# Antibody substitutions against a DUF2283 domain-containing protein

The starting design is an antibody Fv that sits across the N-terminal strands of its target, a DUF2283 domain-containing protein from a Chloroflexota bacterium. All structures and binding outcomes here are computed predictions, not assay results.

Target: MMLIEYDPEADALYIRLTKDESGHGEVSHTRELDEQRRVDIGEADEVIGVEILWASQGFTLAGLPQRREIGEALNSLGTFASVS

Starting design: VH: EVKLVESGGGLVKPGGSLKLSCAASGFKLSNYQLSWIRQTPEKRLEWVATIRMVRGRIYYPDSVKGRFTISKDNARNTLYLQMSSLRSGDTALYYCTRYEPFSGEFNVWGQGTTVTVSS VL: DVLMTQTPLSLPVSLGDQASISCRSSQSLLGFFGFNLLEWYLQKPGQSPKLLIYKASIRASGVPDRFSGSGSGTDFTLKISRVEAEDLGVYYCFQSGQTPMTFGSGTKLEIK

Predicted starting complex, target first:
């Protein structure tokens, strides 16, 4: 199950791809896919999570890791995500 | 067992400073949104500060902005609230909270620590 | 700022009565995902607040089904179908959708 958080002040959506509370998955660095979408990468080069900026204005899941699973999670929440 | 324990409250004169601590056990602070919420003598609940999980974004209401600083120490698993320029209106029972607005599944409150601002 | 108005401020009841508490917000609480970001908390005497209801209508884990939340947009209601002694205390509504996050003033549920 993915952890999804929306920050209304920043208009930023975050999707954490692990929900493990063991502490594994600290962010080592962040890779920008484009000006709207950023991917957090752990020390072992694993994907920790994805941040989507100005999310209320619309966004795409194209090129995201675990795209299908993210799309399913967002659809169950009734969001305005687009899949391409 | 998931637990939050606040400490550091006390009696302070107007204009003074005080630092509150919140020790967390049973979970890692770095994985959660954390907040300070206070309860006034009139029993009103007021949000005071939040540090988000993502990017460590920090938010305050205007009433404390510039006077209060929320911070955390992941190695000690402890949340802090540094208060300065204290006023009589800051007198309250201060709670440390862990919560997630979308699920409610992890709503954890400490017992609170009392701050009294009086001449 | 979102103003949260609770009514009544004091609600005297007899055990077994139905109780109803209103919370009105000055702005819609409909959030990004289409949920109303409205929560209800109970503070029993001598205790810290505890979550009862989130997303306006979903009971938190361990909350009895005699508690129900309803409403949408700006008008919300908490109902207790049959008040028990353990339900006494102060009820607060809370919105987390806009900064500053704000609480209602509280409704004290007490025995007549």
């Amino acid at each position: 199950m993915m952890l999804i958080e929306y920050d209304p002040e920043a208009d930023a959506l975050y999707i954490r791809l692990t929900k493990d509370e063991s502490g594994h998955g600290e962010v080592s660095h962040t890779r920008e896919l484009d000006e709207q979408r950023r991917v957090d990468i752990g020390e072992a080069d694993e994907v920790i999570g994805v941040e989507i900026l100005w999310a209320s204005q619309g966004f795409t899941l194209a090129g995201l890791p675990q795209r299908r699973e993210i799309g399913e999670a967002l659809n169950s929440l009734g969001t305005f995500a687009s899949v391409s | 067992e998931v637990k939050l324990v606040e400490s550091g409250g006390g009696l302070v004169k107007p204009g003074g400073s005080l630092k509150l601590s919140c020790a967390a056990s049973g979970f890692k602070l770095s994985n959660y949104q954390l907040s300070w919420i206070r309860q006034t003598p009139e029993k009103r609940l007021e949000w005071v500060a939040t540090i988000r999980m993502v990017r460590g974004r920090i938010y305050y209401p205007d009433s404390v902005k510039g006077r209060f600083t929320i911070s955390k120490d992941n190695a000690r698993n402890t949340l802090y609230l540094q208060m300065s320029s204290l006023r009589s209106g800051d007198t309250a029972l201060y709670y440390c909270t862990r919560y997630e607005p979308f699920s409610g599944e992890f709503n954890v409150w400490g017992q609170g620590t009392t701050v009294t601002v009086s001449s | 700022d979102v103003l949260m108005t609770q009514t009544p401020l004091s609600l005297p009841v007899s055990l077994g009565d139905q109780a109803s508490i209103s919370c009105r917000s000055s702005q819609s609480l409909l959030g990004f995902f289409g949920f109303n970001l409205l929560e209800w908390y109970l503070q029993k005497p001598g205790q810290s607040p505890k979550l009862l209801i989130y997303k306006a209508s979903i009971r938190a884990s361990g909350v009895p089904d005699r508690f129900s939340g309803s409403g949408s947009g700006t008008d919300f209601t908490l109902k207790i179908s049959r008040v028990e002694a353990e339900d006494l205390g102060v009820y607060y509504c809370f919105q987390s959708g806009q900064t500053p996050m704000t609480f209602g003033s509280g409704t004290k549920l007490e025995i007549k």

Numbering is sequential along each chain rather than by an antibody scheme. Binder residues are marked heavy or light, and all others belong to the target.

CDR-H2 faces an acidic surface. Heavy R52 forms salt bridges with E5 and D7, heavy R55 with D40 and E51, and heavy R57 with E51, though the last two arginines also lie near the positive R38. Heavy Y59 hydrogen-bonds to D7, and light T99 to E9. In CDR-L1, light F32, light F33 and light F35 cover a largely hydrophobic patch that includes I4, Y6, L13, L77 and F80.

## 1. Heavy V54->A

Heavy V54, in CDR-H2, rests against target Y14. With alanine here, predicted affinity rises, and this mutant becomes the current lead.

Alanine still touches Y14, and the backbones of heavy A54 and heavy M53 now hydrogen-bond to E5. The smaller side chain probably lets the loop settle into these bonds, outweighing the lost salt bridge between heavy R52 and E5.

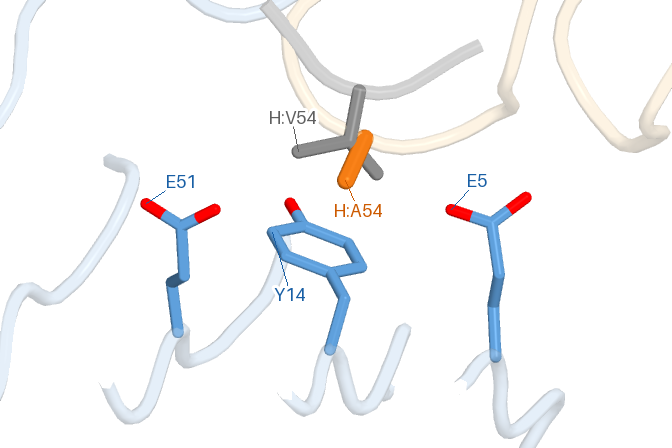
Heavy V54->A, with the old side chain gray, the new one orange, and target E5, Y14 and E51 blue. Here and below, any dashes link polar atoms that lie close in one sampled model; some don't hold up in repeat predictions, and the text doesn't count them.

## 2. Heavy A54->I + heavy Y59->F + light G97->S + light Q98->K

Heavy A54 contacts E5 and Y14, and heavy Y59 hydrogen-bonds to D7. In CDR-L3, light G97 grazes P8 and light Q98 has no steady partner. Once these substitutions are in, affinity is expected to be far lower.

No reliable pose emerges. Phenylalanine lacks the hydroxyl for D7 and isoleucine restores a branched side chain beside Y14, so either may contribute.

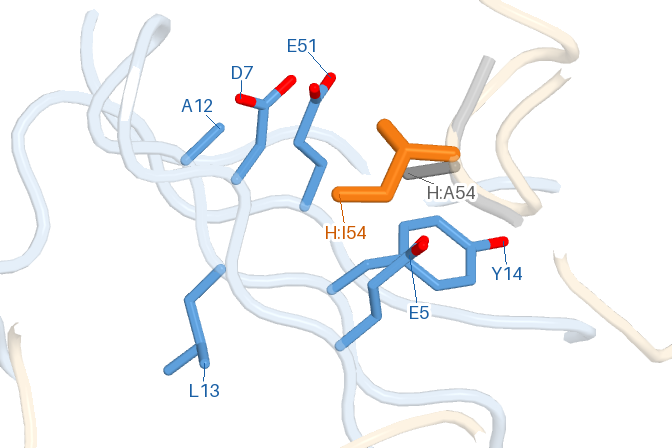
Heavy A54->I with target E5, Y14 and E51.

## 3. Heavy K28->R + heavy A54->H + heavy R55->Q + light F32->Y

Heavy K28 lies against E21, heavy A54 contacts E5 and Y14, heavy R55 pairs with D40 and E51, and light F32 covers Y6, A55 and S56. For this mutant, modelled binding deteriorates sharply.

Heavy H54 gains a hydrogen bond to E51 and light Y32 one to the A55 backbone, but heavy R28 and heavy Q55 only skim the target. Losing both salt bridges of heavy R55 is the likeliest cost.

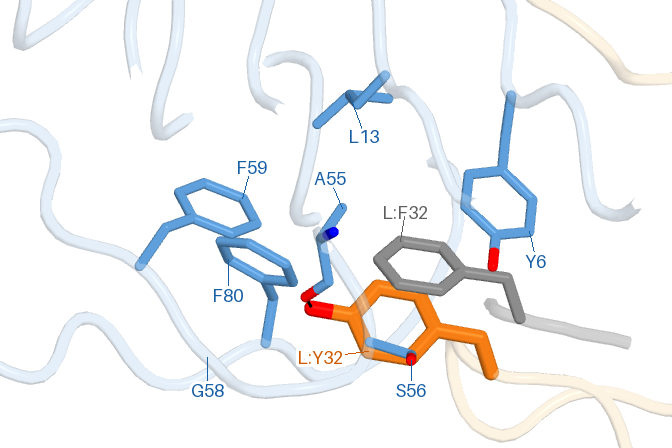
Light F32->Y with target Y6, A55, S56 and F80.

## 4. Heavy N31->G + heavy Y32->W + heavy Q33->Y + heavy Y59->W

In CDR-H1, heavy N31 hydrogen-bonds to R16 and heavy Y32 to K19, while heavy Q33 brushes E5. Heavy Y59 bonds to D7. Against the current lead, this mutant is computed to be far worse.

Its placement is uncertain. Replacing three hydrogen-bonding residues while adding aromatic bulk may spoil the fit.

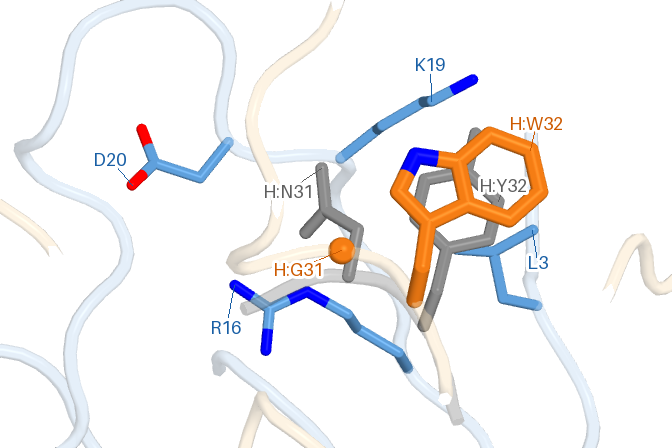
Heavy N31->G + heavy Y32->W, laid onto the earlier pose, with target R16 and K19.

## 5. Heavy A54->N + heavy Y59->R + light F32->G + light G97->P

Heavy A54 meets E5 and Y14, heavy Y59 meets D7 and E9, light F32 covers Y6, A55 and S56, and light G97 grazes P8. Introducing these substitutions leaves predicted affinity about unchanged, and the current lead stays.

The pose shifts. Heavy N54 adds a hydrogen bond to E51 and heavy R59 forms salt bridges with D7 and E9, while light G32 and light P97 hardly reach the target. The polar gains may offset the lost aromatic packing.

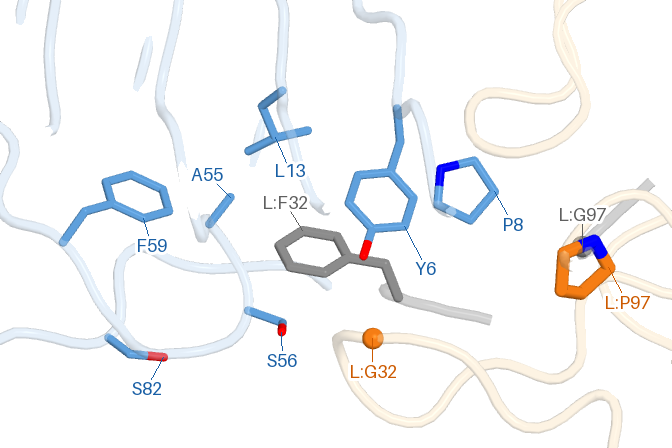
Light F32->G + light G97->P with target Y6, P8, A55 and S56.

## 6. Heavy N31->Y + light F32->L + light Q98->K

Heavy N31 bonds to R16, light F32 sits on Y6, A55 and S56, and light Q98 makes no lasting contact. With these substitutions, predicted affinity stays about where it was, and none is kept.

Heavy Y31 trades the hydrogen bond for packing against R16, light L32 keeps the same partners, and light K98 remains unengaged. The exchanges appear roughly even.

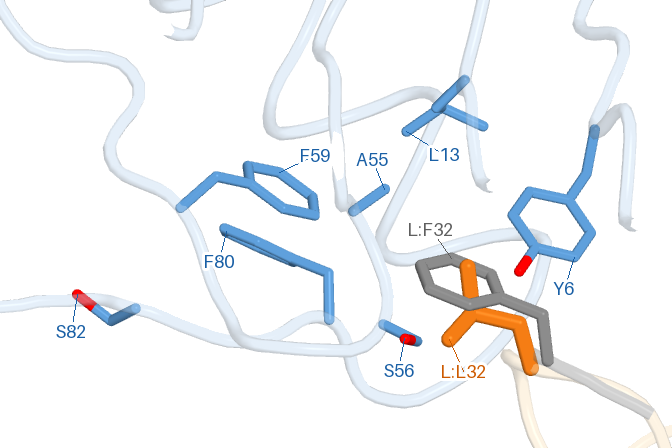
Light F32->L with target Y6, A55 and S56.

## 7. Heavy Y32->R + heavy A54->G + heavy R55->P

Heavy Y32 bonds to K19, heavy A54 contacts E5 and Y14, and heavy R55 bridges D40 and E51. Once all three are replaced, affinity is expected to be much lower.

The complex has no dependable pose. Proline cannot make the salt bridges, and next to glycine it may also reshape CDR-H2.

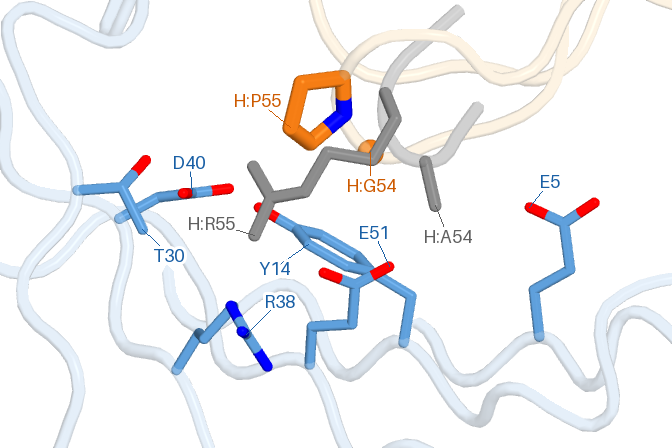
Heavy A54->G + heavy R55->P with target E5, Y14, D40 and E51.

## 8. Heavy M53->W + heavy A54->K + light F33->E + light F35->Y

Heavy M53 lies against L3, E5 and R16, and heavy A54 against Y14. Light F33 nestles among I4, L13, L74, L77 and F80, while light F35 just reaches L77. Modelled binding deteriorates greatly for this mutant.

Its contacts cannot be assigned with confidence. A charged glutamate in the hydrophobic patch is a plausible cause, as is crowding in CDR-H2.

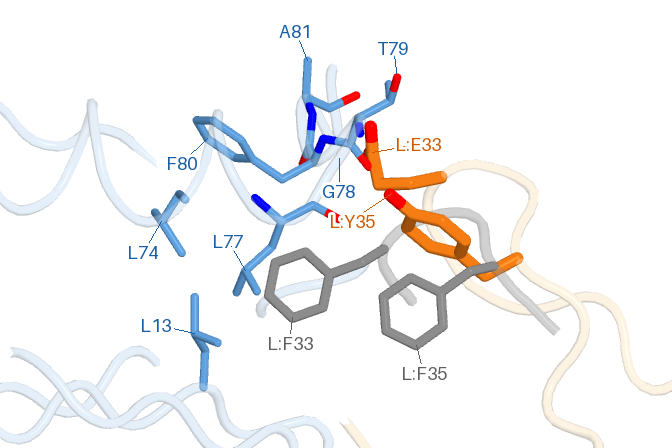
Light F33->E + light F35->Y, laid onto the earlier pose, with target L13, L74, L77 and F80.

## 9. Heavy R52->I + heavy R57->E + light G97->V

Heavy R52 pairs with D7 and heavy R57 with E51, while light G97 brushes P8. Compared with the current lead, the prediction is far worse.

No trustworthy pose results. Removing two positive charges and adding a negative one probably suits this acidic surface poorly.

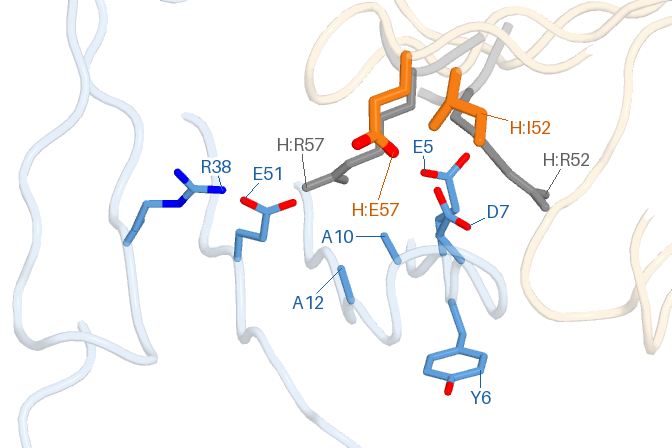
Heavy R52->I + heavy R57->E, laid onto the earlier pose, with target E5, D7 and E51.

## 10. Heavy S103->T

Heavy S103, in CDR-H3, has no stable contact with the target. Introducing threonine leaves predicted affinity essentially unchanged, and it is not carried forward.

Threonine finds no partner either, which probably explains the indifference despite small packing gains elsewhere.

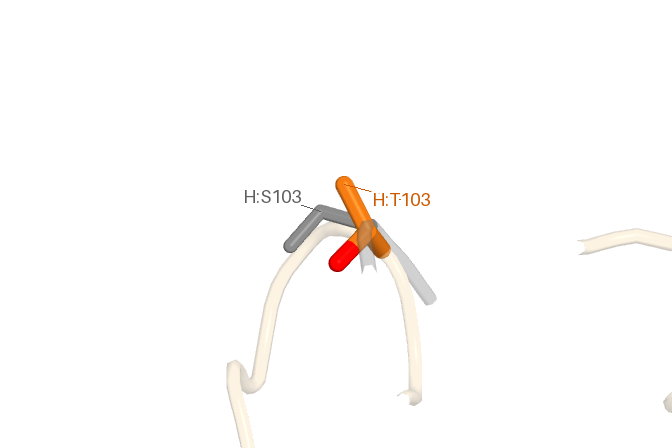
Heavy S103->T, with no target residue close enough to draw.

## 11. Heavy R55->N

Heavy R55 forms salt bridges with D40 and E51, close to the like charge of target R38. With asparagine here, predicted affinity falls steeply.

Heavy N55 makes only a hydrogen bond to E51, and heavy A54 loses its backbone bond to E5. This single substitution isolates the arginine's value: reaching both acids apparently outweighs any repulsion from R38.

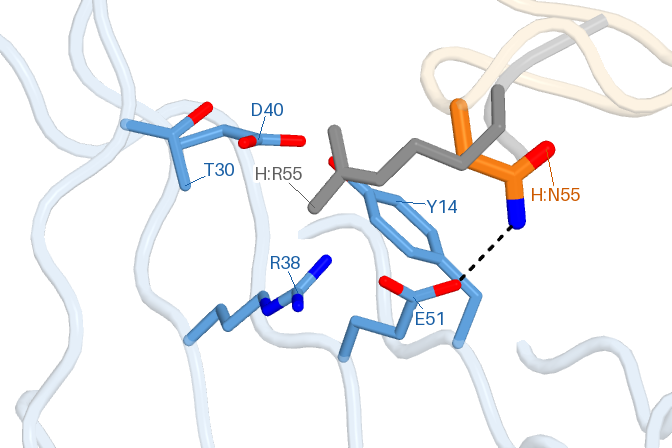
Heavy R55->N with target R38, D40 and E51.

## 12. Heavy R57->Y + light F33->Y + light F35->M

Heavy R57 touches A10 and pairs with E51, light F33 fills the hydrophobic patch, and light F35 skims L77. Once these substitutions are made, affinity is expected to be far lower.

Heavy Y57 hydrogen-bonds to E51, light Y33 moves to Y6 and T79, and light M35 lies against L77 and G78. The lost salt bridge, the lost hydrophobic burial or both could be responsible.

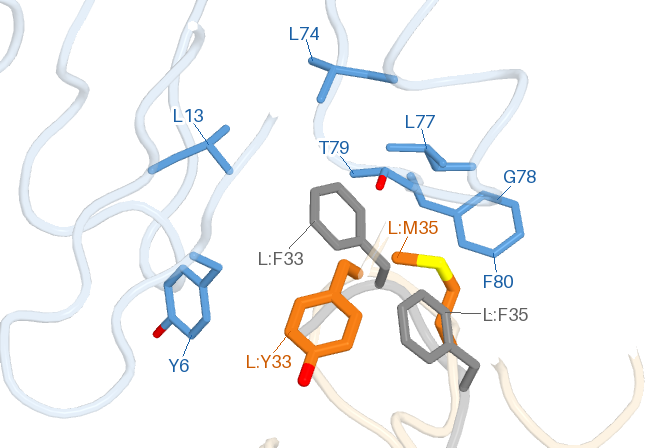
Light F33->Y + light F35->M with target Y6, L77, G78 and T79.

## 13. Light T99->S

Light T99, in CDR-L3, rests on E9 and hydrogen-bonds to it through both side chain and backbone. For this mutant, modelled binding persists about unchanged, so threonine stays.

Serine loses the backbone bond but keeps the other contacts with E9, suggesting that the hydroxyl matters more than the methyl group.

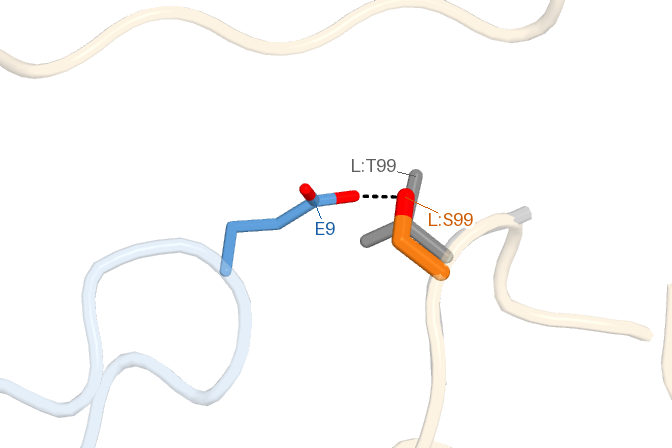
Light T99->S with target E9.

## 14. Heavy N31->R + heavy R57->H + light F32->I

Heavy N31 bonds to R16, heavy R57 pairs with E51, and light F32 covers Y6, A55 and S56. Set against the current lead, this mutant is predicted to be much worse.

Its pose is unresolved. Arginine at heavy 31 may repel R16, and a mostly neutral histidine is probably a poor partner for E51.

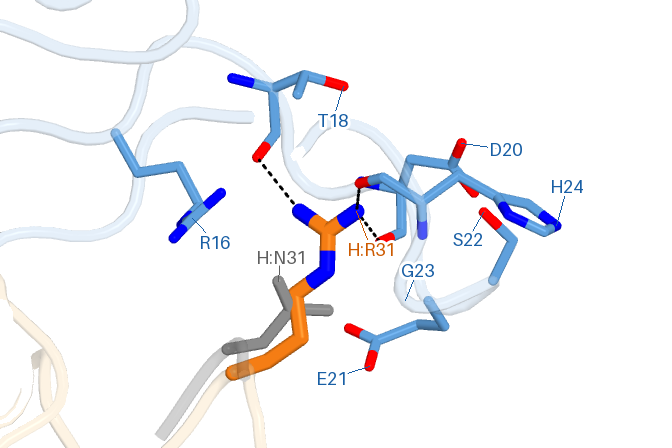
Heavy N31->R with target R16, D20, E21 and H24.

## 15. Heavy S30->E + heavy Y32->K + heavy Y59->F

Heavy S30 grazes R16, heavy Y32 hydrogen-bonds to K19, and heavy Y59 to D7. Introducing these substitutions greatly decreases predicted affinity.

There is no reliable structure to explain why. Lysine near K19 and the missing hydroxyl at D7 are both candidates.

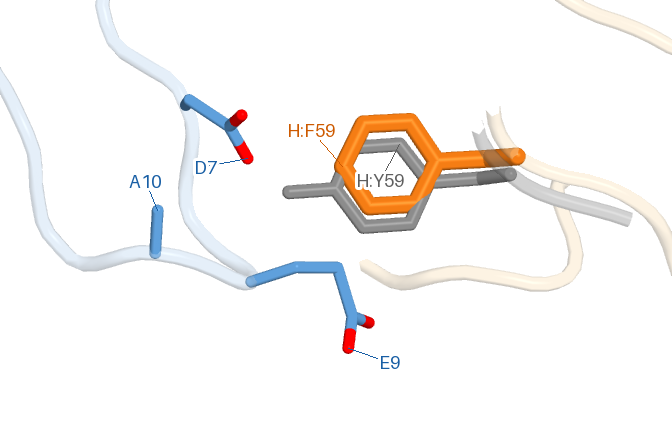
Heavy Y59->F with target D7, E9 and A10.

## 16. Heavy M53->T + heavy F102->L + light F35->Y

Heavy M53 contacts L3, E5 and R16, heavy F102 in CDR-H3 lies on I4 and L77, and light F35 scarcely reaches L77. With these substitutions, predicted affinity rises, and all three enter the current lead.

Heavy T53 hydrogen-bonds to E5 and touches Y14, heavy L102 keeps I4, and light Y35 settles against L77. CDR-H1 gains packing with L3, E5 and R16, although heavy A54 loses its bond to E5. A small hydroxyl side chain plausibly suits E5, but no one substitution can be credited.

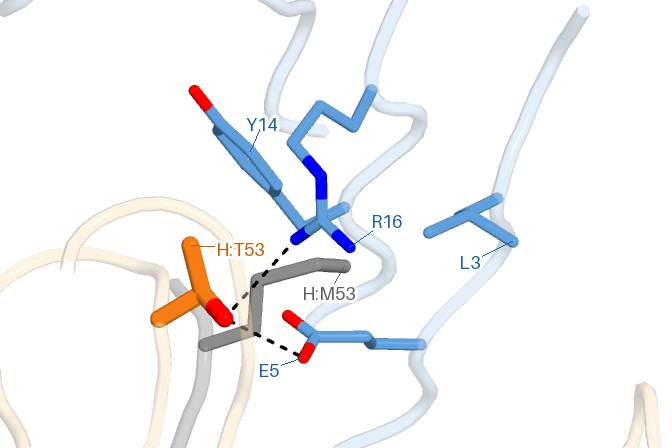
Heavy M53->T with target L3, E5, Y14 and R16.

## 17. Heavy N31->Y + heavy Q33->P + heavy R52->Y + heavy P101->T

Heavy N31 now contacts R16 and H24, heavy Q33 touches E5, heavy R52 pairs with D7, and heavy P101 has no steady partner. Once these substitutions are in, affinity is expected to be higher, and this mutant becomes the current lead.

Heavy Y31 lies against L3 and R16 and bonds to the D20 backbone. Heavy P33 keeps E5, and heavy Y52 covers E5 and D7. Heavy T101 touches E5 and Y6 and bonds to the Y6 backbone, while heavy A54 regains its bond to E5. Together, these contacts probably more than repay the lost salt bridge.

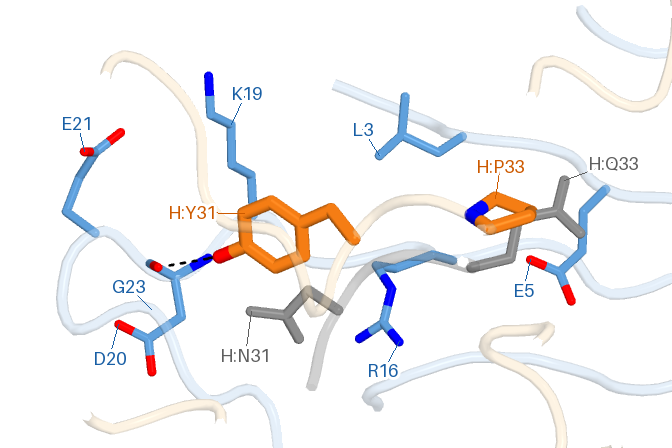
Heavy N31->Y + heavy Q33->P with target L3, E5, R16 and D20.

## What this target wants from a binder

The best design overall combines mutants 1, 16 and 17, and is predicted, in a confident pose, to bind far better than the start.

Final design: VH: EVKLVESGGGLVKPGGSLKLSCAASGFKLSYYPLSWIRQTPEKRLEWVATIYTARGRIYYPDSVKGRFTISKDNARNTLYLQMSSLRSGDTALYYCTRYETLSGEFNVWGQGTTVTVSS VL: DVLMTQTPLSLPVSLGDQASISCRSSQSLLGFFGYNLLEWYLQKPGQSPKLLIYKASIRASGVPDRFSGSGSGTDFTLKISRVEAEDLGVYYCFQSGQTPMTFGSGTKLEIK

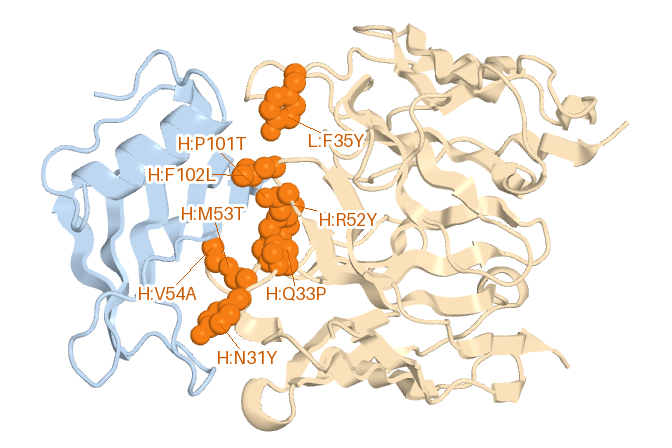
The final complex, with the target pale blue, the binder pale orange and side chains that differ from the start as orange spheres.

The predictions favor positive charge facing D40 and E51. The evidence is clearest for arginine at heavy 55. Heavy R57 also looks important, though it is only replaced in combinations. Along the strand from L3 to D7, they favor close packing and hydrogen bonds: alanine at heavy 54 and, as parts of improving sets, threonine at heavy 53 and 101 and tyrosine at heavy 31 and 52. D7 and E9 appear to want polar partners, such as tyrosine at heavy 59 and a hydroxyl at light 99. The hydrophobic patch around I4 and L77 is served by phenylalanine at light 33 and leucine at heavy 102, while light 32 is more forgiving.

The predictions argue most firmly against giving up the heavy R55 salt bridges. With less certainty, they also disfavor acidic residues facing E51, basic ones beside R16 and K19, valine or isoleucine at heavy 54, phenylalanine at heavy 59, and polar groups at light 33.